# A nanobody on the helical face of a metal-binding protein

The target is a metal-binding protein from Methanomicrobiales, possibly a single domain of it. Its binding site is mostly helical and combines methionines, leucines and other nonpolar residues with several charged ones.

Target sequence: MHKEELISLHTMLTNVREYLQEQNPDADFTEYDALEITPSQTHRSKIEHKYAIFVLGNAIAKAMREVDNPSAARMADRMHELAERTLKEIEMEG

Starting nanobody (VHH): EVQLVESGGGLVQPGGSLTLSCAASGSTENLFVMAWYRQAPGKKRELVAGITGFGIGPYMDSVKGRFTISRDNAKNSVYLQMNSLRAEDTAVYYCAAILVDDDLYIYWGQGTLVTVSS

Computed backbone of the complex, before any changes:
């Protein structure tokens, strides 16, 4: 994906997060917030935005598990796995 | 691999309505997001509305209250209902599908032209 596409997706997911928090105040986004990586930080690399997307996507999918959706559970696990791999890549390539 | 087929574009007068449709086919089990983007002449492609499999996502401020995105998960299809159309809505509208597999992948439709003119 091009960097502009990643940033566009990252922005869309932050808006989804805001909608979910309005509907479910118990939704937990502390791990994403701790990254301090936001879509407006266009100076950050593609891989940093991708990492933030996976962390945020995991949190979104977890927040949606309450509706008993097997696809949400699989997506949460997949996002978590990809976030871990992406973090290792960032740490190795610095 | 995913293929996207868009339909519903056309010529419409200001204040009119159109419904855009986008059907995804192929390997869709890892589909995360479907979205509509648009590109007016001389402008960058911009997000109009997005929807995850879990709920409705964001809209551009300029289209809030006029456009509605919806999804039929059984058909892997997304729809954009566009009401109260204005000249500034004239653009090529692209469907996009974002999949999460071993990485992030984005697939684009061919685009469908919407022209709002008297």
């Amino acid at each position: 994906m091009h960097k502009e596409e990643l940033i566009s997706l990252h922005t869309m997911l932050t808006n989804v997060r805001e909608y979910l928090q309005e509907q479910n105040p118990d939704a937990d986004f502390t791990e994403y917030d701790a990254l301090e990586i936001t879509p407006s930080q266009t100076h950050r690399s593609k891989i940093e935005h991708k990492y933030a997307i996976f962390v945020l996507g995991n949190a979104i999918a977890k927040a949606m598990r309450e509706v008993d959706n097997p696809s949400a559970a699989r997506m949460a696990d997949r996002m978590h796995e990809l976030a871990e791999r992406t973090l290792k890549e960032i740490e190795m390539e610095g | 691999e995913v293929q996207l087929v868009e339909s519903g574009g056309g010529l419409v007068q200001p204040g009119g309505s159109l419904t855009l449709s986008c059907a995804a086919s192929g390997s869709t089990e890892n589909l995360f997001v479907m979205a509509w983007y648009r590109q007016a002449p001389g402008k960058k492609r911009e997000l109009v509305a997005g929807i995850t499999g879990f709920g409705i996502g964001p809209y551009m401020d300029s289209v809030k209250g006029r456009f509605t995105i919806s999804r039929d998960n059984a058909k892997n299809s997304v729809y954009l209902q566009m009401n109260s159309l204005r000249a500034e809505d004239t653009a090529v509208y692209y469907c996009a599908a974002i999949l999460v597999d071993d990485d992030l992948y984005i697939y684009w439709g061919q685009g469908t032209l919407v022209t709002v003119s008297s």

None of these binders has been made or tested; their structures and binding effects are all predicted. Numbering is sequential along each chain, and residues belong to the binder unless assigned to the target. Each mutant is built from and compared with the parent, the best design up to that point.

## The binding loops

The first mutant carries F54→R + V100→I + L104→I. In CDR2, F54 lies against target A61, M64, A72 and M75. In CDR3, V100 meets target M75 and M79, and L104 meets target M1, L9, I53 and the target's own F54. The model says the interface is about as strong as before, so the parent stays. R54 touches target M64 and N69, I100 adds target R78, and I104 keeps leucine's partners. With T52 and I56 also gaining contacts, gains may offset losses.

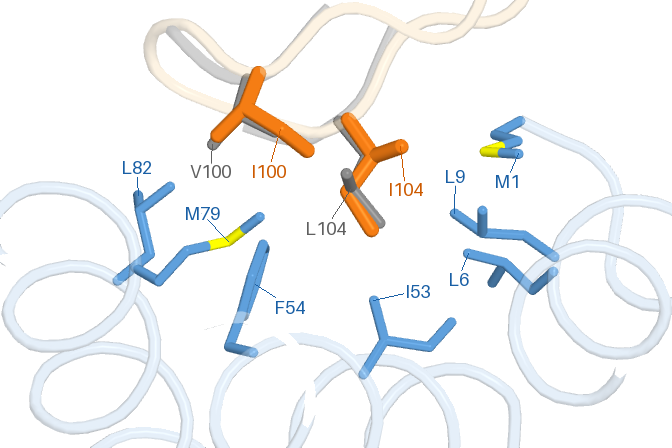
L104→I and V100→I near target L9, I53, F54 and M79, with old side chains gray, new ones orange and target residues blue. Only one of the repeated predictions is pictured each time, with dashes for its possible hydrogen bonds; only those that persist from model to model count as bonds in the text.

In L31→S + D101→E, the CDR1 leucine only grazes target M75, while the CDR3 aspartate has a backbone hydrogen bond with target R78. Once both are replaced, the predicted interaction persists almost unaltered, and the parent is retained. S31 has no stable partner and E101 only brushes target R78 and L82, suggesting that the hydrogen bond contributes little.

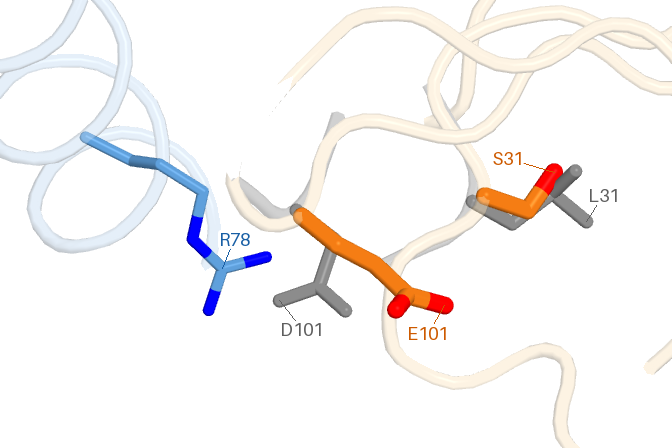
D101→E and L31→S, shown with target R78.

## CDR2 and its neighbours at the interface

P58→A replaces a CDR2 proline that rests on target M12 and N15. Its effect is to boost predicted binding, and this mutant becomes the parent. A58 only skims the target, but framework L47 gains target S8 and I56 gains target V16. Removing the rigid ring may let nearby residues settle more closely.

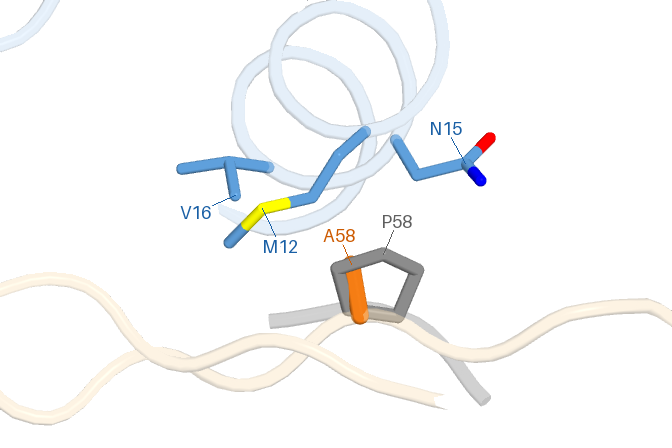
P58→A beside target M12, N15 and V16.

T52→I + G53→V + I106→M alters CDR2 and CDR3. T52 touches target V16, G53 has no regular partner, and I106 touches target M1 and E5. With these replacements the modelled complex is tighter, and all three are carried forward. Their partners are unchanged and binder F54 loses target I60, so the contacts do not explain the gain.

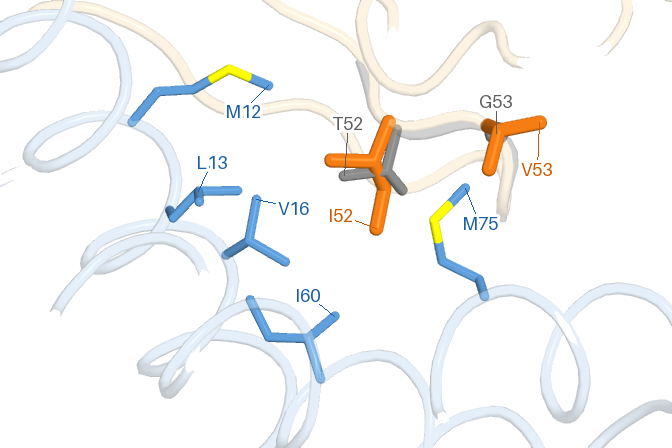
T52→I and G53→V near target L13, V16, I60 and M75.

## Nonpolar side chains across the loops

V53→L + L104→F enlarges a valine with no lasting contact and the leucine lying on target M1, L9, I53 and F54. According to the model, the pair greatly weakens the interface, and it is dropped. L53 grazes target M75, while F104 exchanges target M1 for K50. Crowding is a plausible cause, though it could arise at either position.

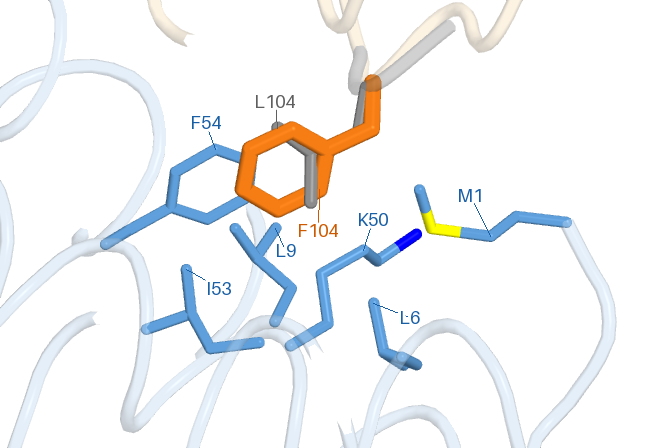
L104→F among target M1, L9, K50, I53 and F54.

F32→N + F54→Y + Y105→R spans all three loops. In CDR1, F32 sits against target L13, M75 and M79; F54 covers target A61, M64, A72 and M75; Y105 has no stable contact. Once these are replaced, the predicted interaction weakens sharply, and the parent stands. N32 scarcely reaches target M75, Y54 trades target A61 and M75 for N69, and R105 stays unengaged. Poorer nonpolar packing around target M75 is the likely cost.

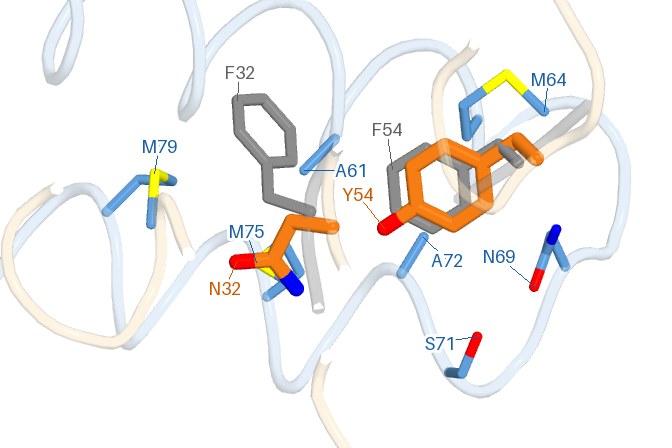
F54→Y and F32→N near target M64, A72, M75 and M79.

M106→I restores the starting residue where methionine touches target M1 and E5. This leaves predicted binding essentially as it was, and M106 stays. Isoleucine reaches the same partners, which suggests that the earlier triple replacement owes its gain mainly to CDR2.

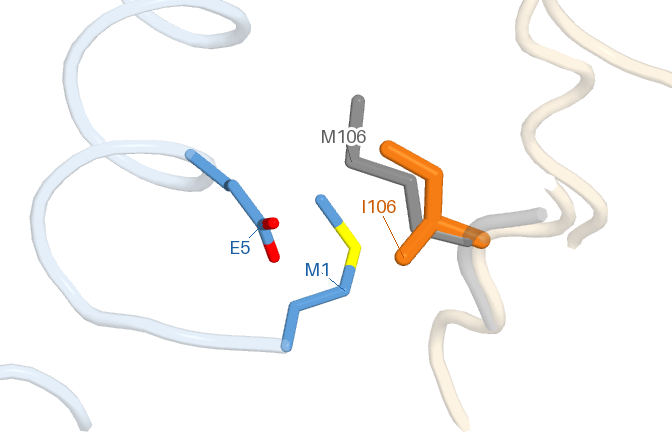
M106→I beside target M1 and E5.

L31→V + I52→T shortens a leucine that brushes target M75 and restores threonine where isoleucine meets target V16. When the pair is introduced, the computed complex is tighter, giving a new parent. Both positions keep their partners, but V53 gains target S71, F54 gains target I60 and S71, and L47 loses target M12. CDR2 appears better seated, although neither replacement can be credited alone.

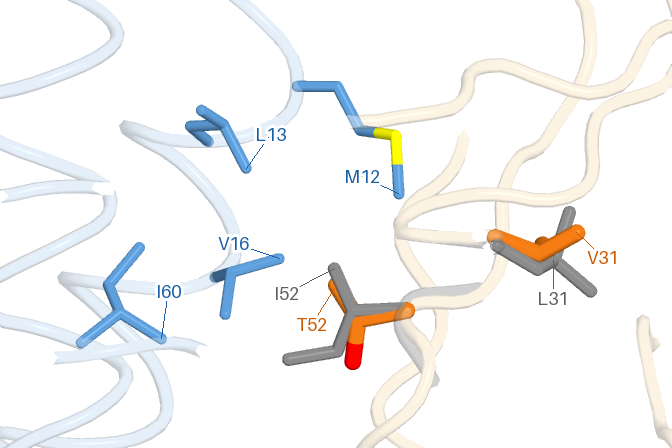
I52→T and L31→V, shown with target M12, L13, V16 and I60.

F32→L + F54→T + D103→Y removes the ring on target L13, M75 and M79, the ring spread over target residues from I60 to M75, and a CDR3 salt bridge to target K50. The model finds a much weaker interface, and the mutant is set aside. L32 loses target L13, T54 keeps only target M64 and N69, and Y103 finds no firm partner. Any of these losses could contribute.

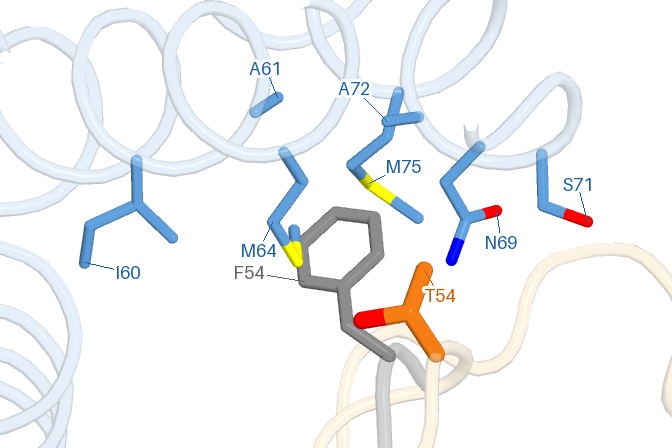
F54→T among target I60, M64, N69, A72 and M75.

## CDR3 and the target's amino terminus

In D102→G + L104→I + M106→D, the original D102 skims target L82 and R85, L104 contacts target M1, L9, K50 and F54, and M106 contacts target M1 and E5. After replacement the predicted interaction is much the same, and the parent remains. I104 keeps only target K50 and F54, but backbone hydrogen bonds now join G102 to target R85 and D106 to target M1. They may compensate for the lost packing.

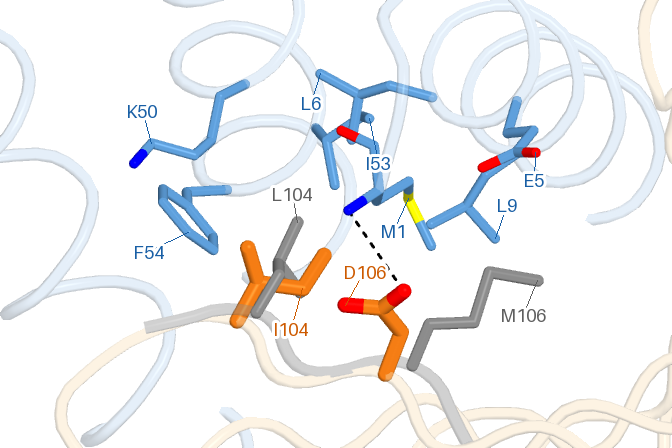
L104→I and M106→D near target M1, E5, K50 and F54.

N30→W + V31→F + I98→Y introduces aromatics where N30 hydrogen-bonds to target R74 and R78, V31 grazes target M75, and I98 rests on target M1 and L9. The net effect is to leave computed binding about where it was, so none is kept. W30 lies against target R74, F31 is unengaged, and Y98 adds a hydrogen bond to the backbone of target E5. New contacts perhaps balance the lost asparagine bonds.

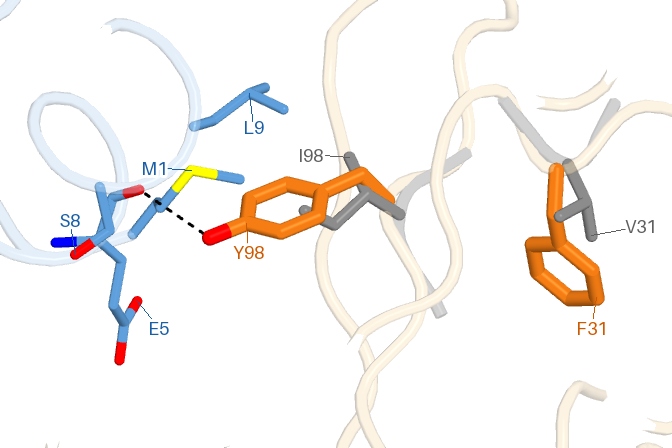
I98→Y and V31→F, shown with target M1, E5, S8 and L9.

G50→M + L104→W + Y105→W adds bulk in CDR2 and CDR3. G50 and Y105 lightly touch target M12 and M1 respectively, while L104 sits on target M1, L9, K50 and F54. The predicted complex is far weaker, and the parent is kept. M50 meets target M12 and L13, and W104 adds target L6 and I53, but V33 and M106 lose contacts and W105 has no stable partner. The larger side chains may push their neighbours out of place.

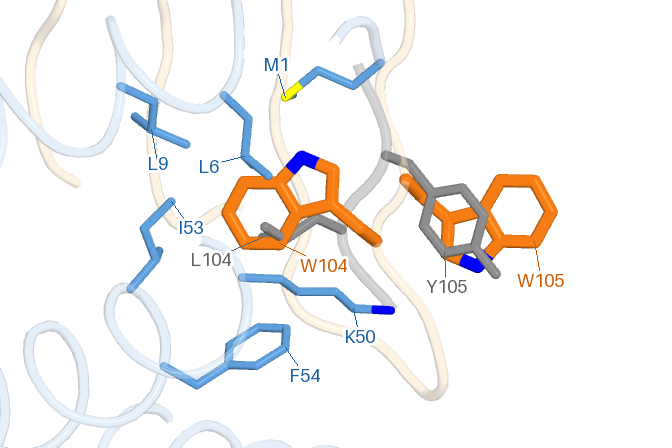
L104→W and Y105→W near target M1, L6, L9 and I53.

N30→Y + F32→V + M106→F changes the asparagine bonded to target R74 and R78, the ring on target L13, M75 and M79, and the methionine on target M1 and E5. The model says this weakens the interface, so it is not adopted. F106 adds target L9, but Y30 merely brushes target R78 and V32 retains only target M75. The CDR1 losses probably dominate.

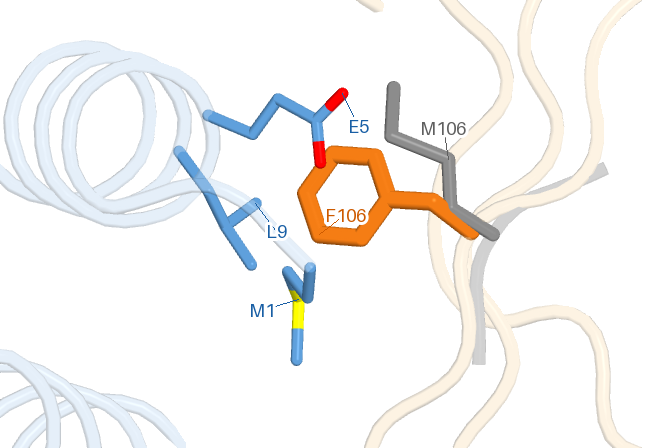
M106→F beside target M1, E5 and L9.

Y59→F + Y105→W replaces peripheral tyrosines, one in CDR2 skimming target N15 and one in CDR3 skimming target M1. With both changes in place, the modelled interaction persists much as before, and the parent is unchanged. F59 still grazes target N15 and W105 makes no lasting contact, so neither hydroxyl seems important.

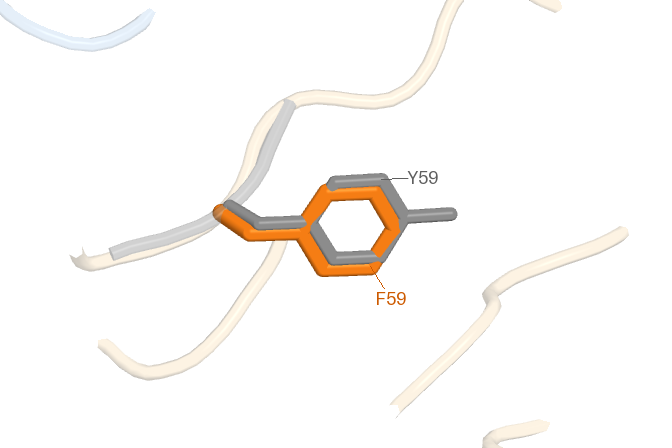
Y59→F, with no target residue close enough to be drawn.

M106→D, now alone, puts a carboxylate where methionine lies on target M1 and E5. It does little to predicted binding and is not carried forward. D106 keeps target M1 only, and I98 loses target L9. Since isoleucine and aspartate both fare like methionine, this position appears to have little chemical preference.

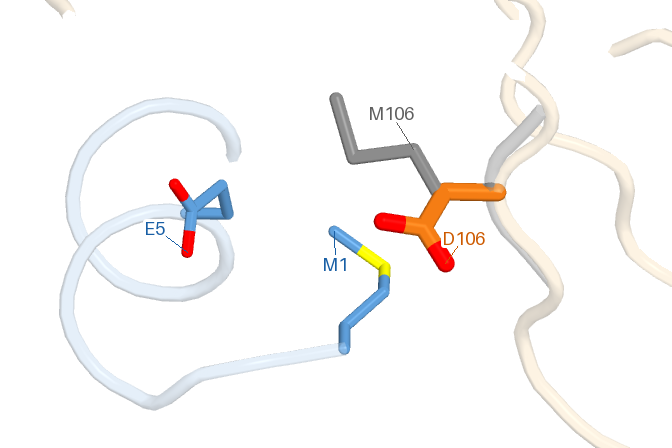
M106→D beside target M1 and E5.

## Around target L13, V16 and M75

F32→I + L104→I keeps both positions nonpolar. F32 contacts target L13, M75 and M79, and L104 contacts target M1, L9, K50 and F54. When the isoleucines are introduced, the computed complex is far weaker, and they are discarded. I32 holds only target M75, I104 loses target L9, and V100 loses target M75. Because I104 appears in two roughly neutral mutants, the missing ring at 32 is the likelier cause.

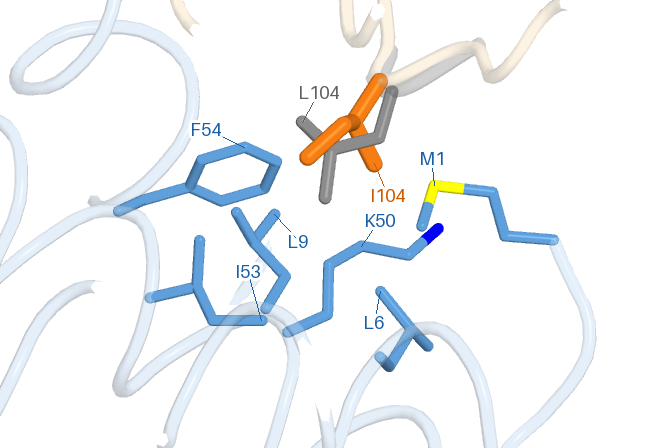
L104→I among target M1, L9, K50 and F54.

In V31→L + T52→I + G57→A, the original V31 brushes target M75, T52 meets target V16, and the CDR2 glycine has no consistent contact. The model reports a weaker interface, and the parent stays. Contacts at these positions are unchanged, yet V53 and F54 both lose target S71. This fits the undoing of the earlier gain from L31→V + I52→T, although A57 may contribute.

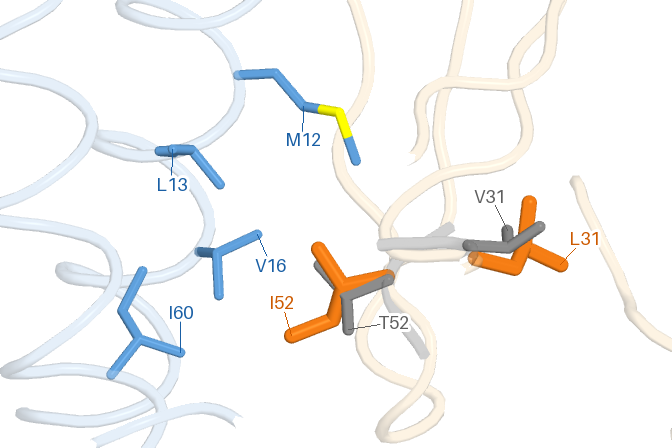
T52→I and V31→L, shown with target M12, L13, V16 and I60.

T52→L changes only the threonine against target V16. Once leucine is introduced, the predicted interaction weakens, so T52 remains. L52 keeps target V16 and adds L13, so the contacts alone do not explain the decline. The space may simply suit a compact side chain better.

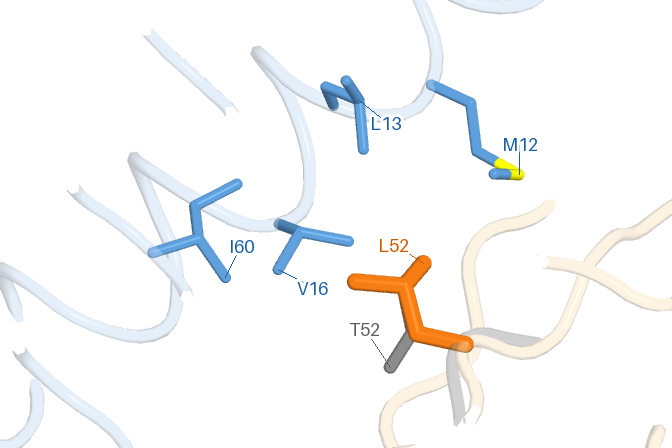
T52→L among target M12, L13, V16 and I60.

N30→E + F32→K + I56→A replaces the hydrogen-bond partner of target R74 and R78, the ring on target L13, M75 and M79, and a CDR2 isoleucine covering target V16, Y19, L20 and M64. Together they greatly reduce predicted binding, and none is kept. E30 disengages, K32 retains only target M75, and A56 hardly reaches target V16. Lost packing and a charge on a nonpolar patch are both plausible costs.

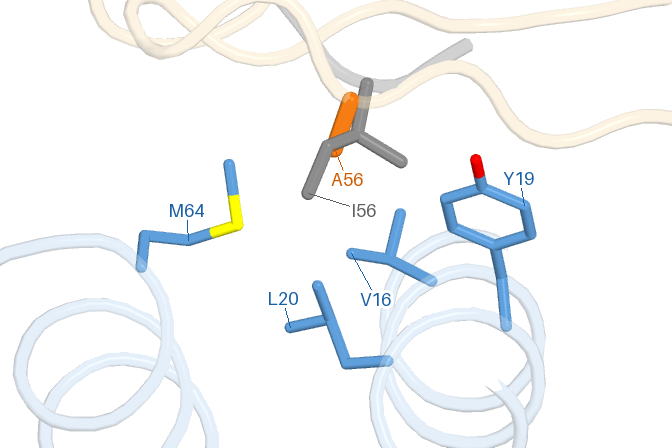
I56→A near target V16, Y19, L20 and M64.

## The interface as a whole

The best design is the parent established by L31→V + I52→T. It differs from the start by L31→V + G53→V + P58→A + I106→M and is predicted to bind far better, with a confidently modelled interface.

Final sequence: EVQLVESGGGLVQPGGSLTLSCAASGSTENVFVMAWYRQAPGKKRELVAGITVFGIGAYMDSVKGRFTISRDNAKNSVYLQMNSLRAEDTAVYYCAAILVDDDLYMYWGQGTLVTVSS

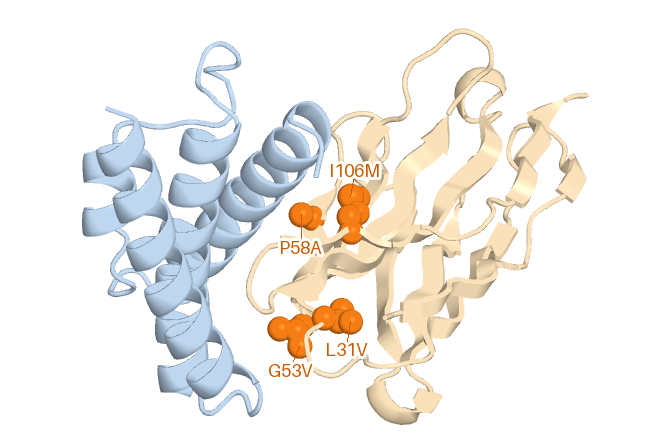
The final complex, with the target pale blue, the binder pale orange and side chains that differ from the start as orange spheres.

The predictions favor phenylalanine at binder positions 32 and 54, both touching target M75. Every mutant lacking F32 fares worse, though each carries other replacements too. The case for F54 is less firm, since one combination tolerates arginine there.

Aliphatic side chains complete the modelled packing: I56 on target V16, Y19, L20 and M64, V100 on target M75 and M79, and I98 and L104 on target M1 and L9. Polar links run from E29 and N30 to the target's arginines, from D103 to target K50 and from framework K44 to target E4, although none is examined alone.

The predictions also favor alanine over proline at 58, and compact V31 and T52 alongside V53, apparently for how they seat the loops. Position 106 is permissive, and 59 and 105 accept other aromatics. They disfavor leucine at 52, and combinations that remove the ring at 32 or place a large aromatic at 104, even when the new side chains touch more of the target.